Binder design against a DUF448 protein from Corynebacterium heidelbergense

An arginine on a strand of the target, the DUF448 domain-containing protein of Corynebacterium heidelbergense, lay between acidic side chains of the starting design, a helical minibinder of 68 residues. Every structure and binding effect described here came from computer modelling, with nothing measured.

Target sequence: MSTPAKACPQRTCVALRQVLPPAELLRCVVQVGSDGARTIVPDPQRKLPGRGAWLTPTMEAYALAEKRRALPRALRVPVGTSTDAVGQYIAALQRPGESPPS

Starting binder: QQRLKELEELIERLYQLSEEEFEQAMQRYYRRMLRRTGSEAAARRQFNAMQNAFDLGDEEALKRLLQQ

Co-folded model of the target and the binder:
């Protein structure tokens, strides 16, 4: 039982703009390639350094984030920065008819 | 104006922290607000506002909150 004087850790989903438990969210970070190209990538292990943005890992939330450019805005990178890796990760999680091997 | 530069440097450092370091900084912020206001409700509101501004990348809100 947590003490009442300690705030519960929660993060804000950039797409839904709602406070949610971090366990329900995907951390996304900027990666810079050797040629200086920036991309936004999923960080499910929460080990990559730097600023994180948090996204509900559903295709609906991803689509909303894409429509609003929420991930580049939260990470303060150009609006055109690629988010494809995040979408691919979420799609792999949300396949309704196929489960990955256990 | 020198205070604004110091604020910008503080914000930049916050974005360089690991998630664990950031959580520790937020706990110190919460305890400070609790001590200053004497109210858990007020301290929680300030904590939530700061974390929300950070998570959304709202630097203007961060500057405002850090100045009081």
């Amino acid at each position: 039982m947590s003490t009442p004087a300690k705030a519960c850790p929660q993060r804000t989903c950039v797409a839904l703009r709602q406070v949610l438990p971090p366990a329900e969210l995907l951390r996304c970070v900027v990666q810079v390639g050797s040629d200086g190209a920036r991309t936004i990538v999923p960080d499910p292990q929460r080990k990559l350094p730097g600023r994180g943005a948090w996204l509900t890992p559903t295709m609906e939330a991803y689509a909303l984030a894409e429509k609003r450019r929420a991930l580049p805005r939260a990470l303060r990178v150009p609006v055109g920065t690629s988010t494809d890796a995040v979408g691919q990760y979420i799609a792999a999680l949300q396949r309704p008819g196929e489960s990955p091997p256990s | 104006q020198q205070r604004l530069k110091e604020l910008e440097e503080l914000i930049e450092r916050l974005y360089q922290l690991s998630e664990e370091e950031f959580e520790q900084a937020m706990q110190r912020y919460y305890r400070r607000m609790l001590r200053r206001t004497g109210s858990e409700a007020a301290a929680r509101r300030q904590f939530n506002a700061m974390q929300n501004a950070f998570d959304l990348g709202d630097e203007e809100a961060l500057k405002r909150l850090l100045q009081q």

That arginine was target R11, and it formed salt bridges with binder E19 and D55. Beside it, target T12 hydrogen-bonded to the binder's third helix, and target R27, R51 and R76 gave the site further positive charge. Each mutant was made from the best design so far, the incumbent, and compared with it. All replacements were in the binder.

Mutant 1. Y15->W replaced a first-helix tyrosine that rested on target R51 and shared a backbone hydrogen bond with it. The mutant scored about level with the incumbent and was not kept. The tryptophan lay against target R76 instead, and binder E12 gained a salt bridge to that arginine. Aromatic rings can stack on arginine, so one such contact may simply have stood in for another.

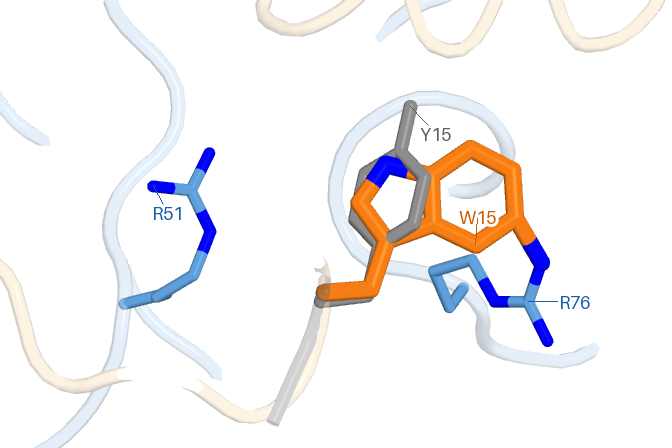
Y15->W with target R51 and R76, the old binder laid onto the new pose, showing the old side chain in gray, the new one in orange and target residues in blue. The close-ups each come from a single predicted structure, whose polar contacts are dashed; some don't hold up in repeat predictions, and the text doesn't count them.

Mutant 2. D55->L removed the third-helix aspartate that paired with target R11 and accepted a hydrogen bond from the backbone of target T12. Computed binding fell sharply. The model could not place this binder with confidence, so its contacts were unknown. Leucine has neither charge nor a hydrogen-bond acceptor in its side chain, which probably made it a poor fit for this polar spot.

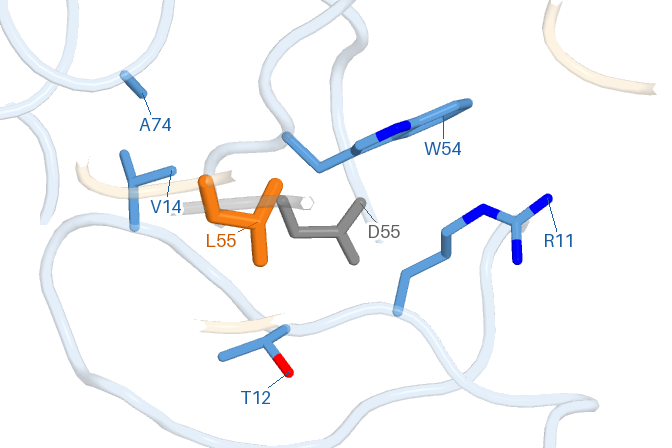
D55->L with target R11, T12, V14, W54 and A74.

Mutant 3. F47->W, N52->L and L56->Y were made together on the third helix. F47 had no consistent partner, N52 hydrogen-bonded to target T12, and L56 lay against target T12 and V14. The set was predicted to impair binding, and again no reliable pose emerged. A lost hydrogen bond or crowding by a larger ring could have contributed, but no single replacement could be blamed.

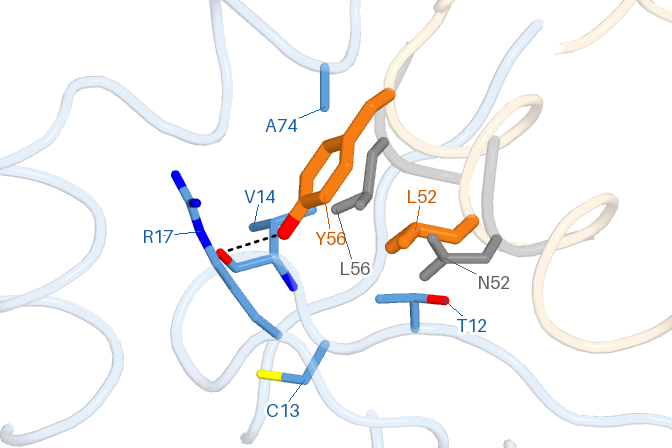
L56->Y and N52->L with target T12, C13, V14, R17 and A74.

Mutant 4. L17->M changed a residue in the loop after the first helix that only grazed target G50. Computed binding held steady, and the leucine stayed. Methionine made the same marginal contact, suggesting that the position lay too far out to matter much.

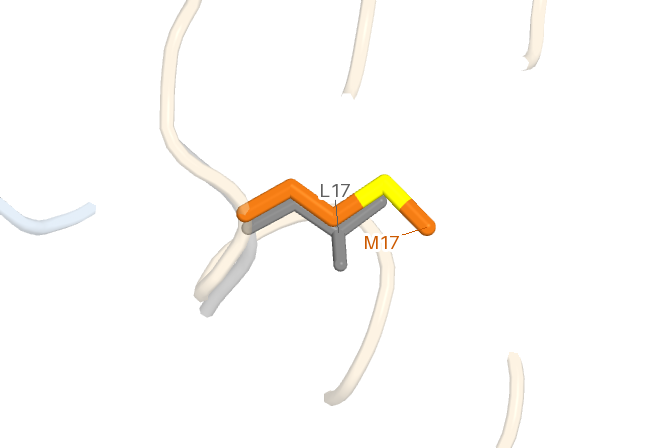
L17->M, with no target residue near enough to be drawn.

Mutant 5. E23->D shortened a second-helix glutamate that had no lasting contact with the target. It scored far above the starting design and became the incumbent. The pose shifted, with D23 lying against target P9 and forming a salt bridge to target R11, while binder D55 gave up its own bridge to that arginine. Binder E12 now paired with target R76, and binder F47 and N48 reached target Q10 and V19, respectively. The shorter, less flexible acid probably held its charge where the arginine could use it, though the gain may have belonged to the whole new seating.

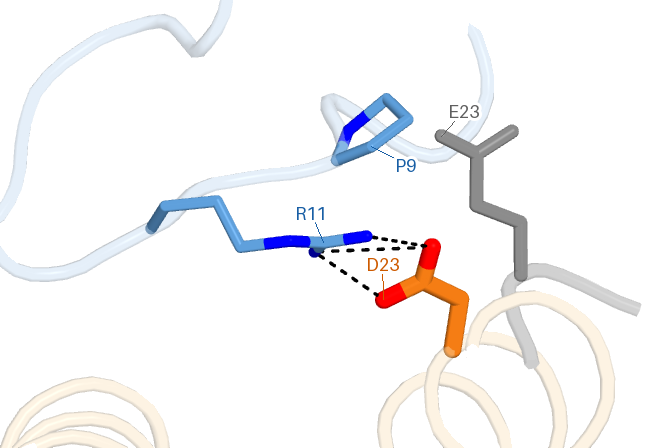
E23->D with target P9 and R11.

Mutant 6. E12->N took away the first-helix glutamate that bridged to target R76. Computed binding went down steeply, and the replacement was dropped. Asparagine still hydrogen-bonded to the arginine, but binder F47 and Q51 lost contacts with target Q10. A short neutral amide was apparently no substitute for a charge pair, and the effect seemed to spread across the interface.

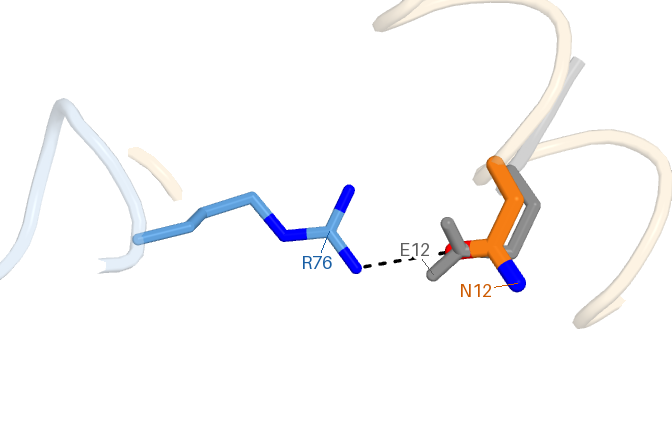
E12->N with target R76.

Mutant 7. N52->S, D55->Y and E59->D were combined. N52 and D55 had hydrogen-bonded to target T12, while E59, on the fourth helix, formed a salt bridge with target R76. This mutant scored below the incumbent. S52 and D59 preserved their predecessors' interactions, whereas Y55 left the threonine, lying against target R11 and W54 and hydrogen-bonding to the former. Loss of the aspartate was a plausible cause, but this mutant did not isolate it.

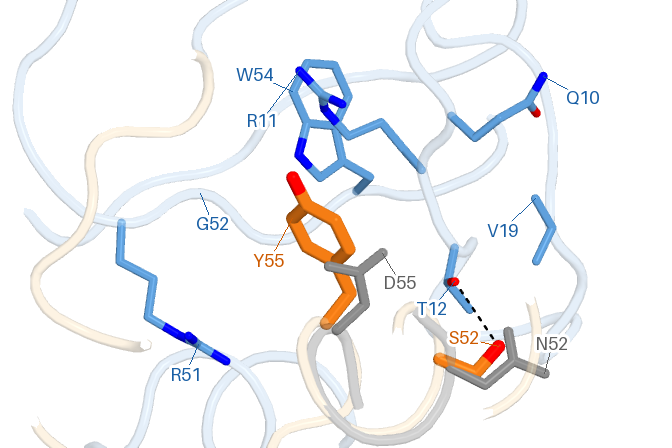
D55->Y and N52->S with target residues including R11, T12 and W54.

Mutant 8. E19->D shortened the second-helix acid that paired with target R27 and hydrogen-bonded to the backbone of target G52. The replacement was predicted to impair binding and was discarded. Aspartate retained both interactions and added contacts with target G50 and R51, so the contacts did not explain the decline. Perhaps the shorter reach came at some cost in geometry.

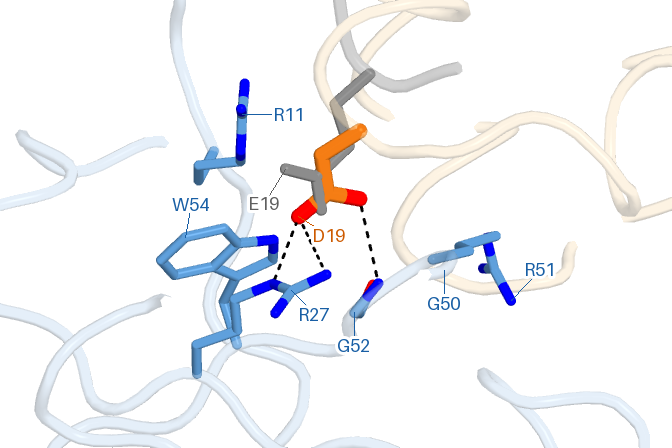
E19->D with target residues including R27, G50, R51 and G52.

Mutant 9. E19->W put a large aromatic in place of the same glutamate, the partner of target R27 and G52. The mutant scored far below the incumbent. Tryptophan lay against target R11, R51 and W54, but the salt bridge was gone, the pose moved, and third-helix contacts with target Q10 and V19 were lost. The added surface apparently could not repay the missing charge and the displacement.

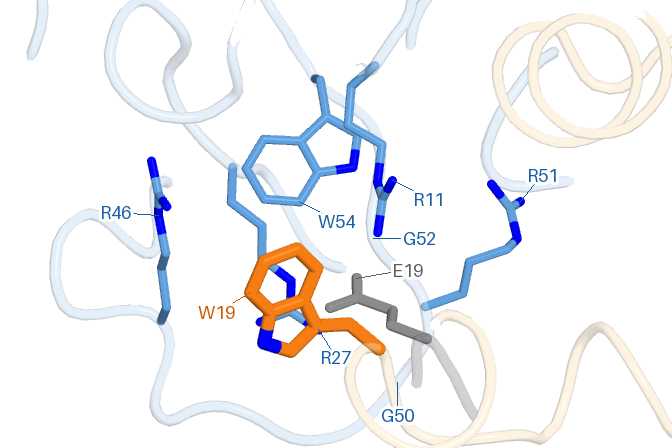
E19->W with target residues including R11, R27, R51 and W54.

Mutant 10. E59->F exchanged the fourth-helix glutamate that bridged to target R76 for a hydrophobic ring. A large loss of binding was predicted. Phenylalanine rested on the arginine, which also lost its bridge to binder E12, and contacts with target Q10 and V19 disappeared. The ring may have cost more by disturbing its neighbours than by removing the glutamate's own bridge.

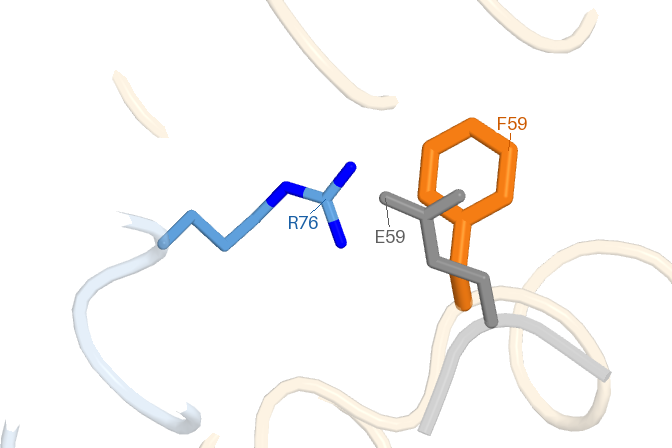
E59->F with target R76.

Mutant 11. F47->W, this time alone, enlarged the ring that now lay against target Q10. Computed binding was essentially unchanged, so phenylalanine remained. Tryptophan kept that contact and reached target P4, while binder N48 lost touch with target V19. There seemed to be room for either ring, which cast suspicion on the other replacements in mutant 3, although that had a different parent.

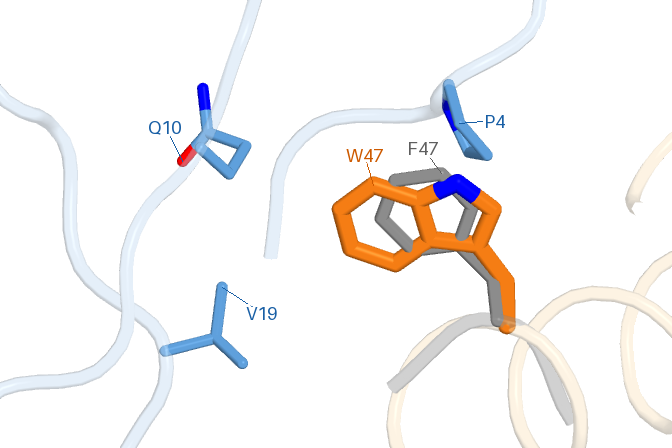
F47->W with target P4, Q10 and V19.

Mutant 12. D23->R reversed the charge of the residue that touched target P9 and paired with target R11. Computed binding dropped a long way. The new arginine found no stable partner, the pose shifted, and binder D55 resumed its bridge to target R11. Contacts with target Q10 and V19 went too, undoing much of mutant 5. Repulsion between the arginines was a likely contributor.

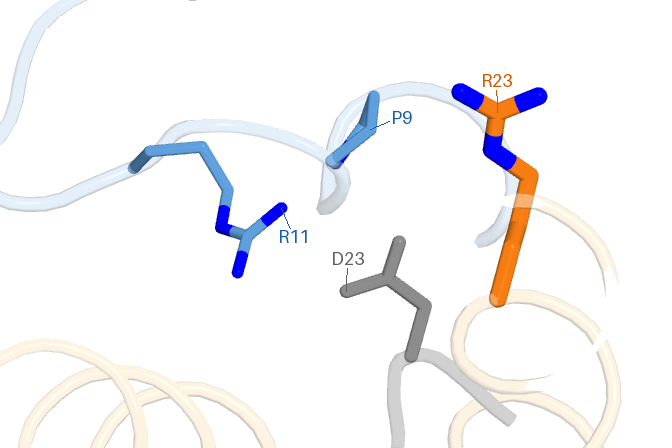
D23->R with target P9 and R11.

Mutant 13. E59->D, now on its own, shortened the glutamate that bridged to target R76. It was predicted to improve binding, and the mutant became the incumbent. Aspartate only brushed the arginine, so the contacts offered no clear reason, and that bridge was evidently dispensable. A short acid may have kept favorable charge nearby while leaving the arginine to binder E12. The result also pointed to N52->S or D55->Y as the liability in mutant 7.

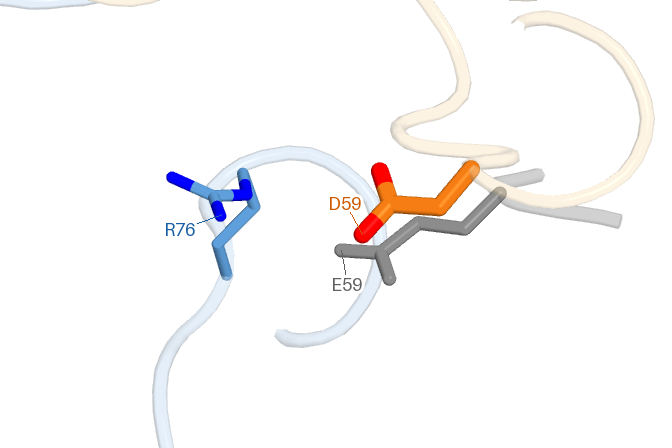
E59->D with target R76.

Mutant 14. E19->Y again replaced the acid paired with target R27. The mutant fell far below the incumbent in score. Tyrosine lay against target R11, R46 and W54, while the salt bridges from binder D23 to target R11 and from binder E12 to target R76 were lost. With aspartate and tryptophan also disfavored, the position appeared to need both the charge and the length of glutamate.

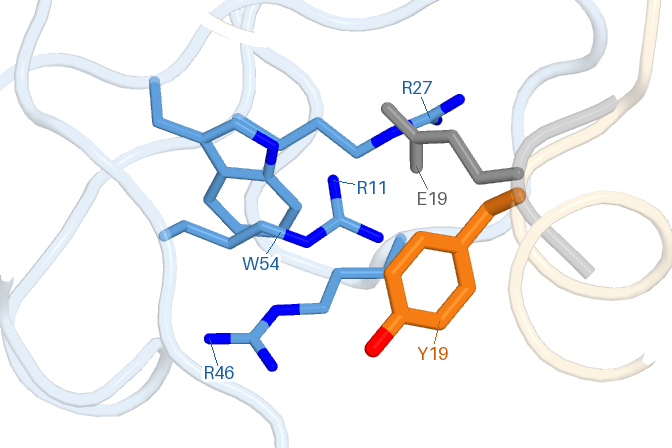
E19->Y with target R11, R27, R46 and W54, the old binder laid onto the new pose.

Mutant 15. Q51->T changed a third-helix glutamine that hydrogen-bonded to the backbone of target Q10 and touched target V19. No clear effect on binding was predicted, and glutamine was retained. Threonine lay against target R11, as did binder F22, and binder D55 traded a hydrogen bond to target T12 for a bridge to that arginine. These gains may have offset the losses.

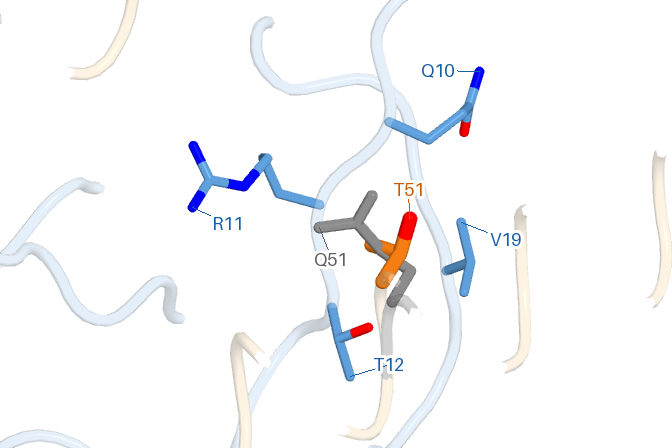
Q51->T with target Q10, R11, T12 and V19.

Mutant 16. N48->F replaced a small third-helix amide that rested on target V19. Computed binding went down heavily. The ring met target C8 instead, and binder D55 lost a hydrogen bond to target T12. That bond had also gone in mutant 15 without evident cost, so a poor fit of the bulky ring was the likelier explanation.

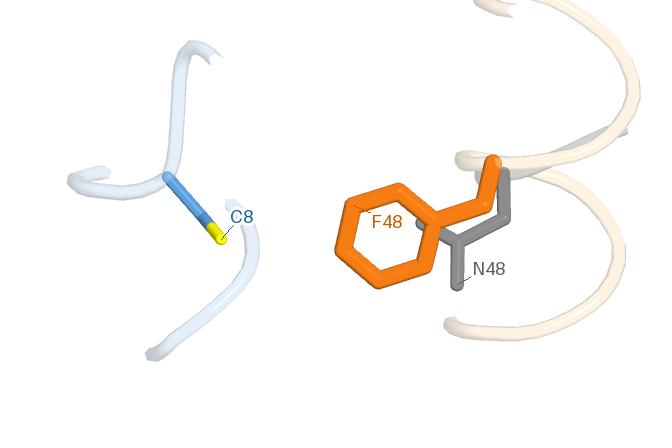
N48->F with target C8, the old binder laid onto the new pose.

Mutant 17. Q27->S trimmed a second-helix glutamine that lay against target A7. It scored much the same as the incumbent and was not carried forward. Serine hardly reached the alanine, suggesting that this contact had contributed little.

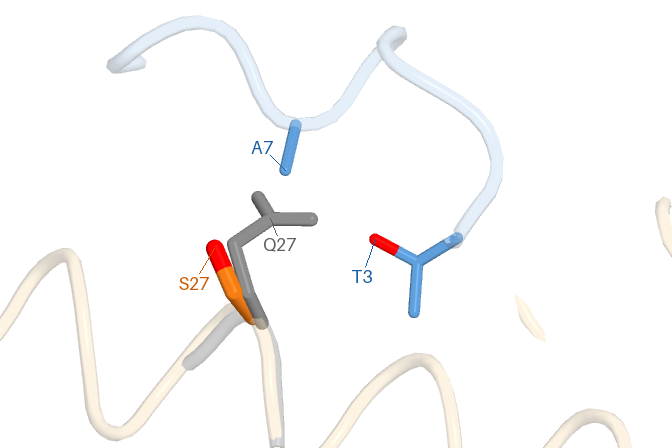
Q27->S with target T3 and A7.

Mutant 18. Q2->R, Q27->E and G57->A were introduced together. Q2 had no regular target contact, Q27 touched target A7, and G57, in the loop after the third helix, skimmed target R51, R73 and A74. Computed binding went up, and all were carried into the new incumbent. Binder R2 stayed clear of the target, E27 lay against target K6 and hydrogen-bonded to the backbone of target A7, and A57 settled against target A74 and R76. An acid near a lysine and a methyl group filling a small gap were both plausible benefits, but the credit could not be divided.

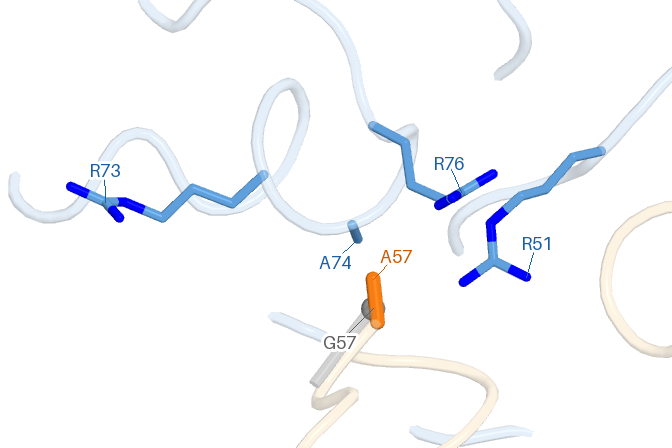
G57->A with target R51, R73, A74 and R76.

Mutant 19. D55->N neutralized the aspartate that hydrogen-bonded to both the backbone and side chain of target T12. The mutant scored below the incumbent and was set aside. Asparagine kept the bond to the backbone but lost the other. Since that bond had been expendable in mutants 15 and 17, the missing negative charge probably mattered more, consistent with the leucine result.

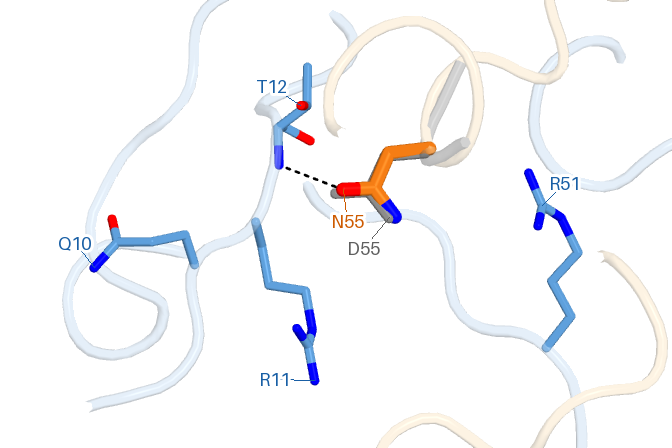
D55->N with target Q10, R11, T12 and R51.

The best design was mutant 18, carrying Q2->R, E23->D, Q27->E, G57->A and E59->D. It scored far above the starting design, and its interface was modelled with confidence.

Final binder: QRRLKELEELIERLYQLSEEEFDQAMERYYRRMLRRTGSEAAARRQFNAMQNAFDLADDEALKRLLQQ

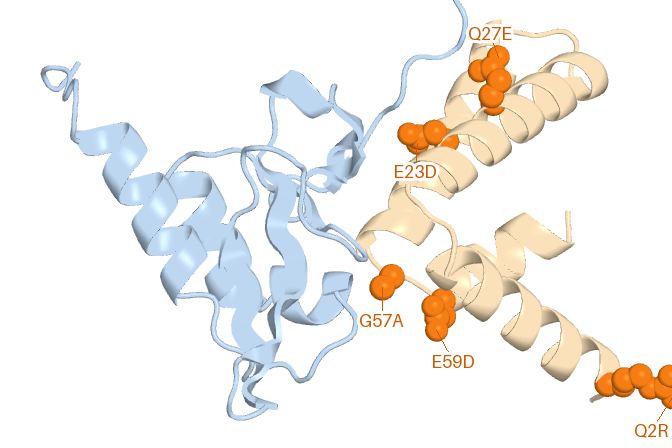
The final complex, with the target in pale blue, the binder in pale orange and side chains that differ from the start as orange spheres.

The predictions favored a binder that met this arginine-rich site with acids of particular lengths: glutamate at 12 for target R76, glutamate at 19 for target R27, aspartate at 23 for target R11, and aspartate at 55 for target T12. Aspartate was also preferred at 59, even without a firm salt bridge. Binder N52 and L56 completed the contact around target T12, and E27 and A57 were favored as part of a group, though none of these was tested alone. Either aromatic tried was tolerated at 15 and 47, and positions 17, 27 and 51 accepted modest changes. The predictions argued against removing the acids at 12, 19 and 55, placing a positive charge at 23, and putting aromatic rings at 19, 48 or 59, even where those rings found new target surface to touch.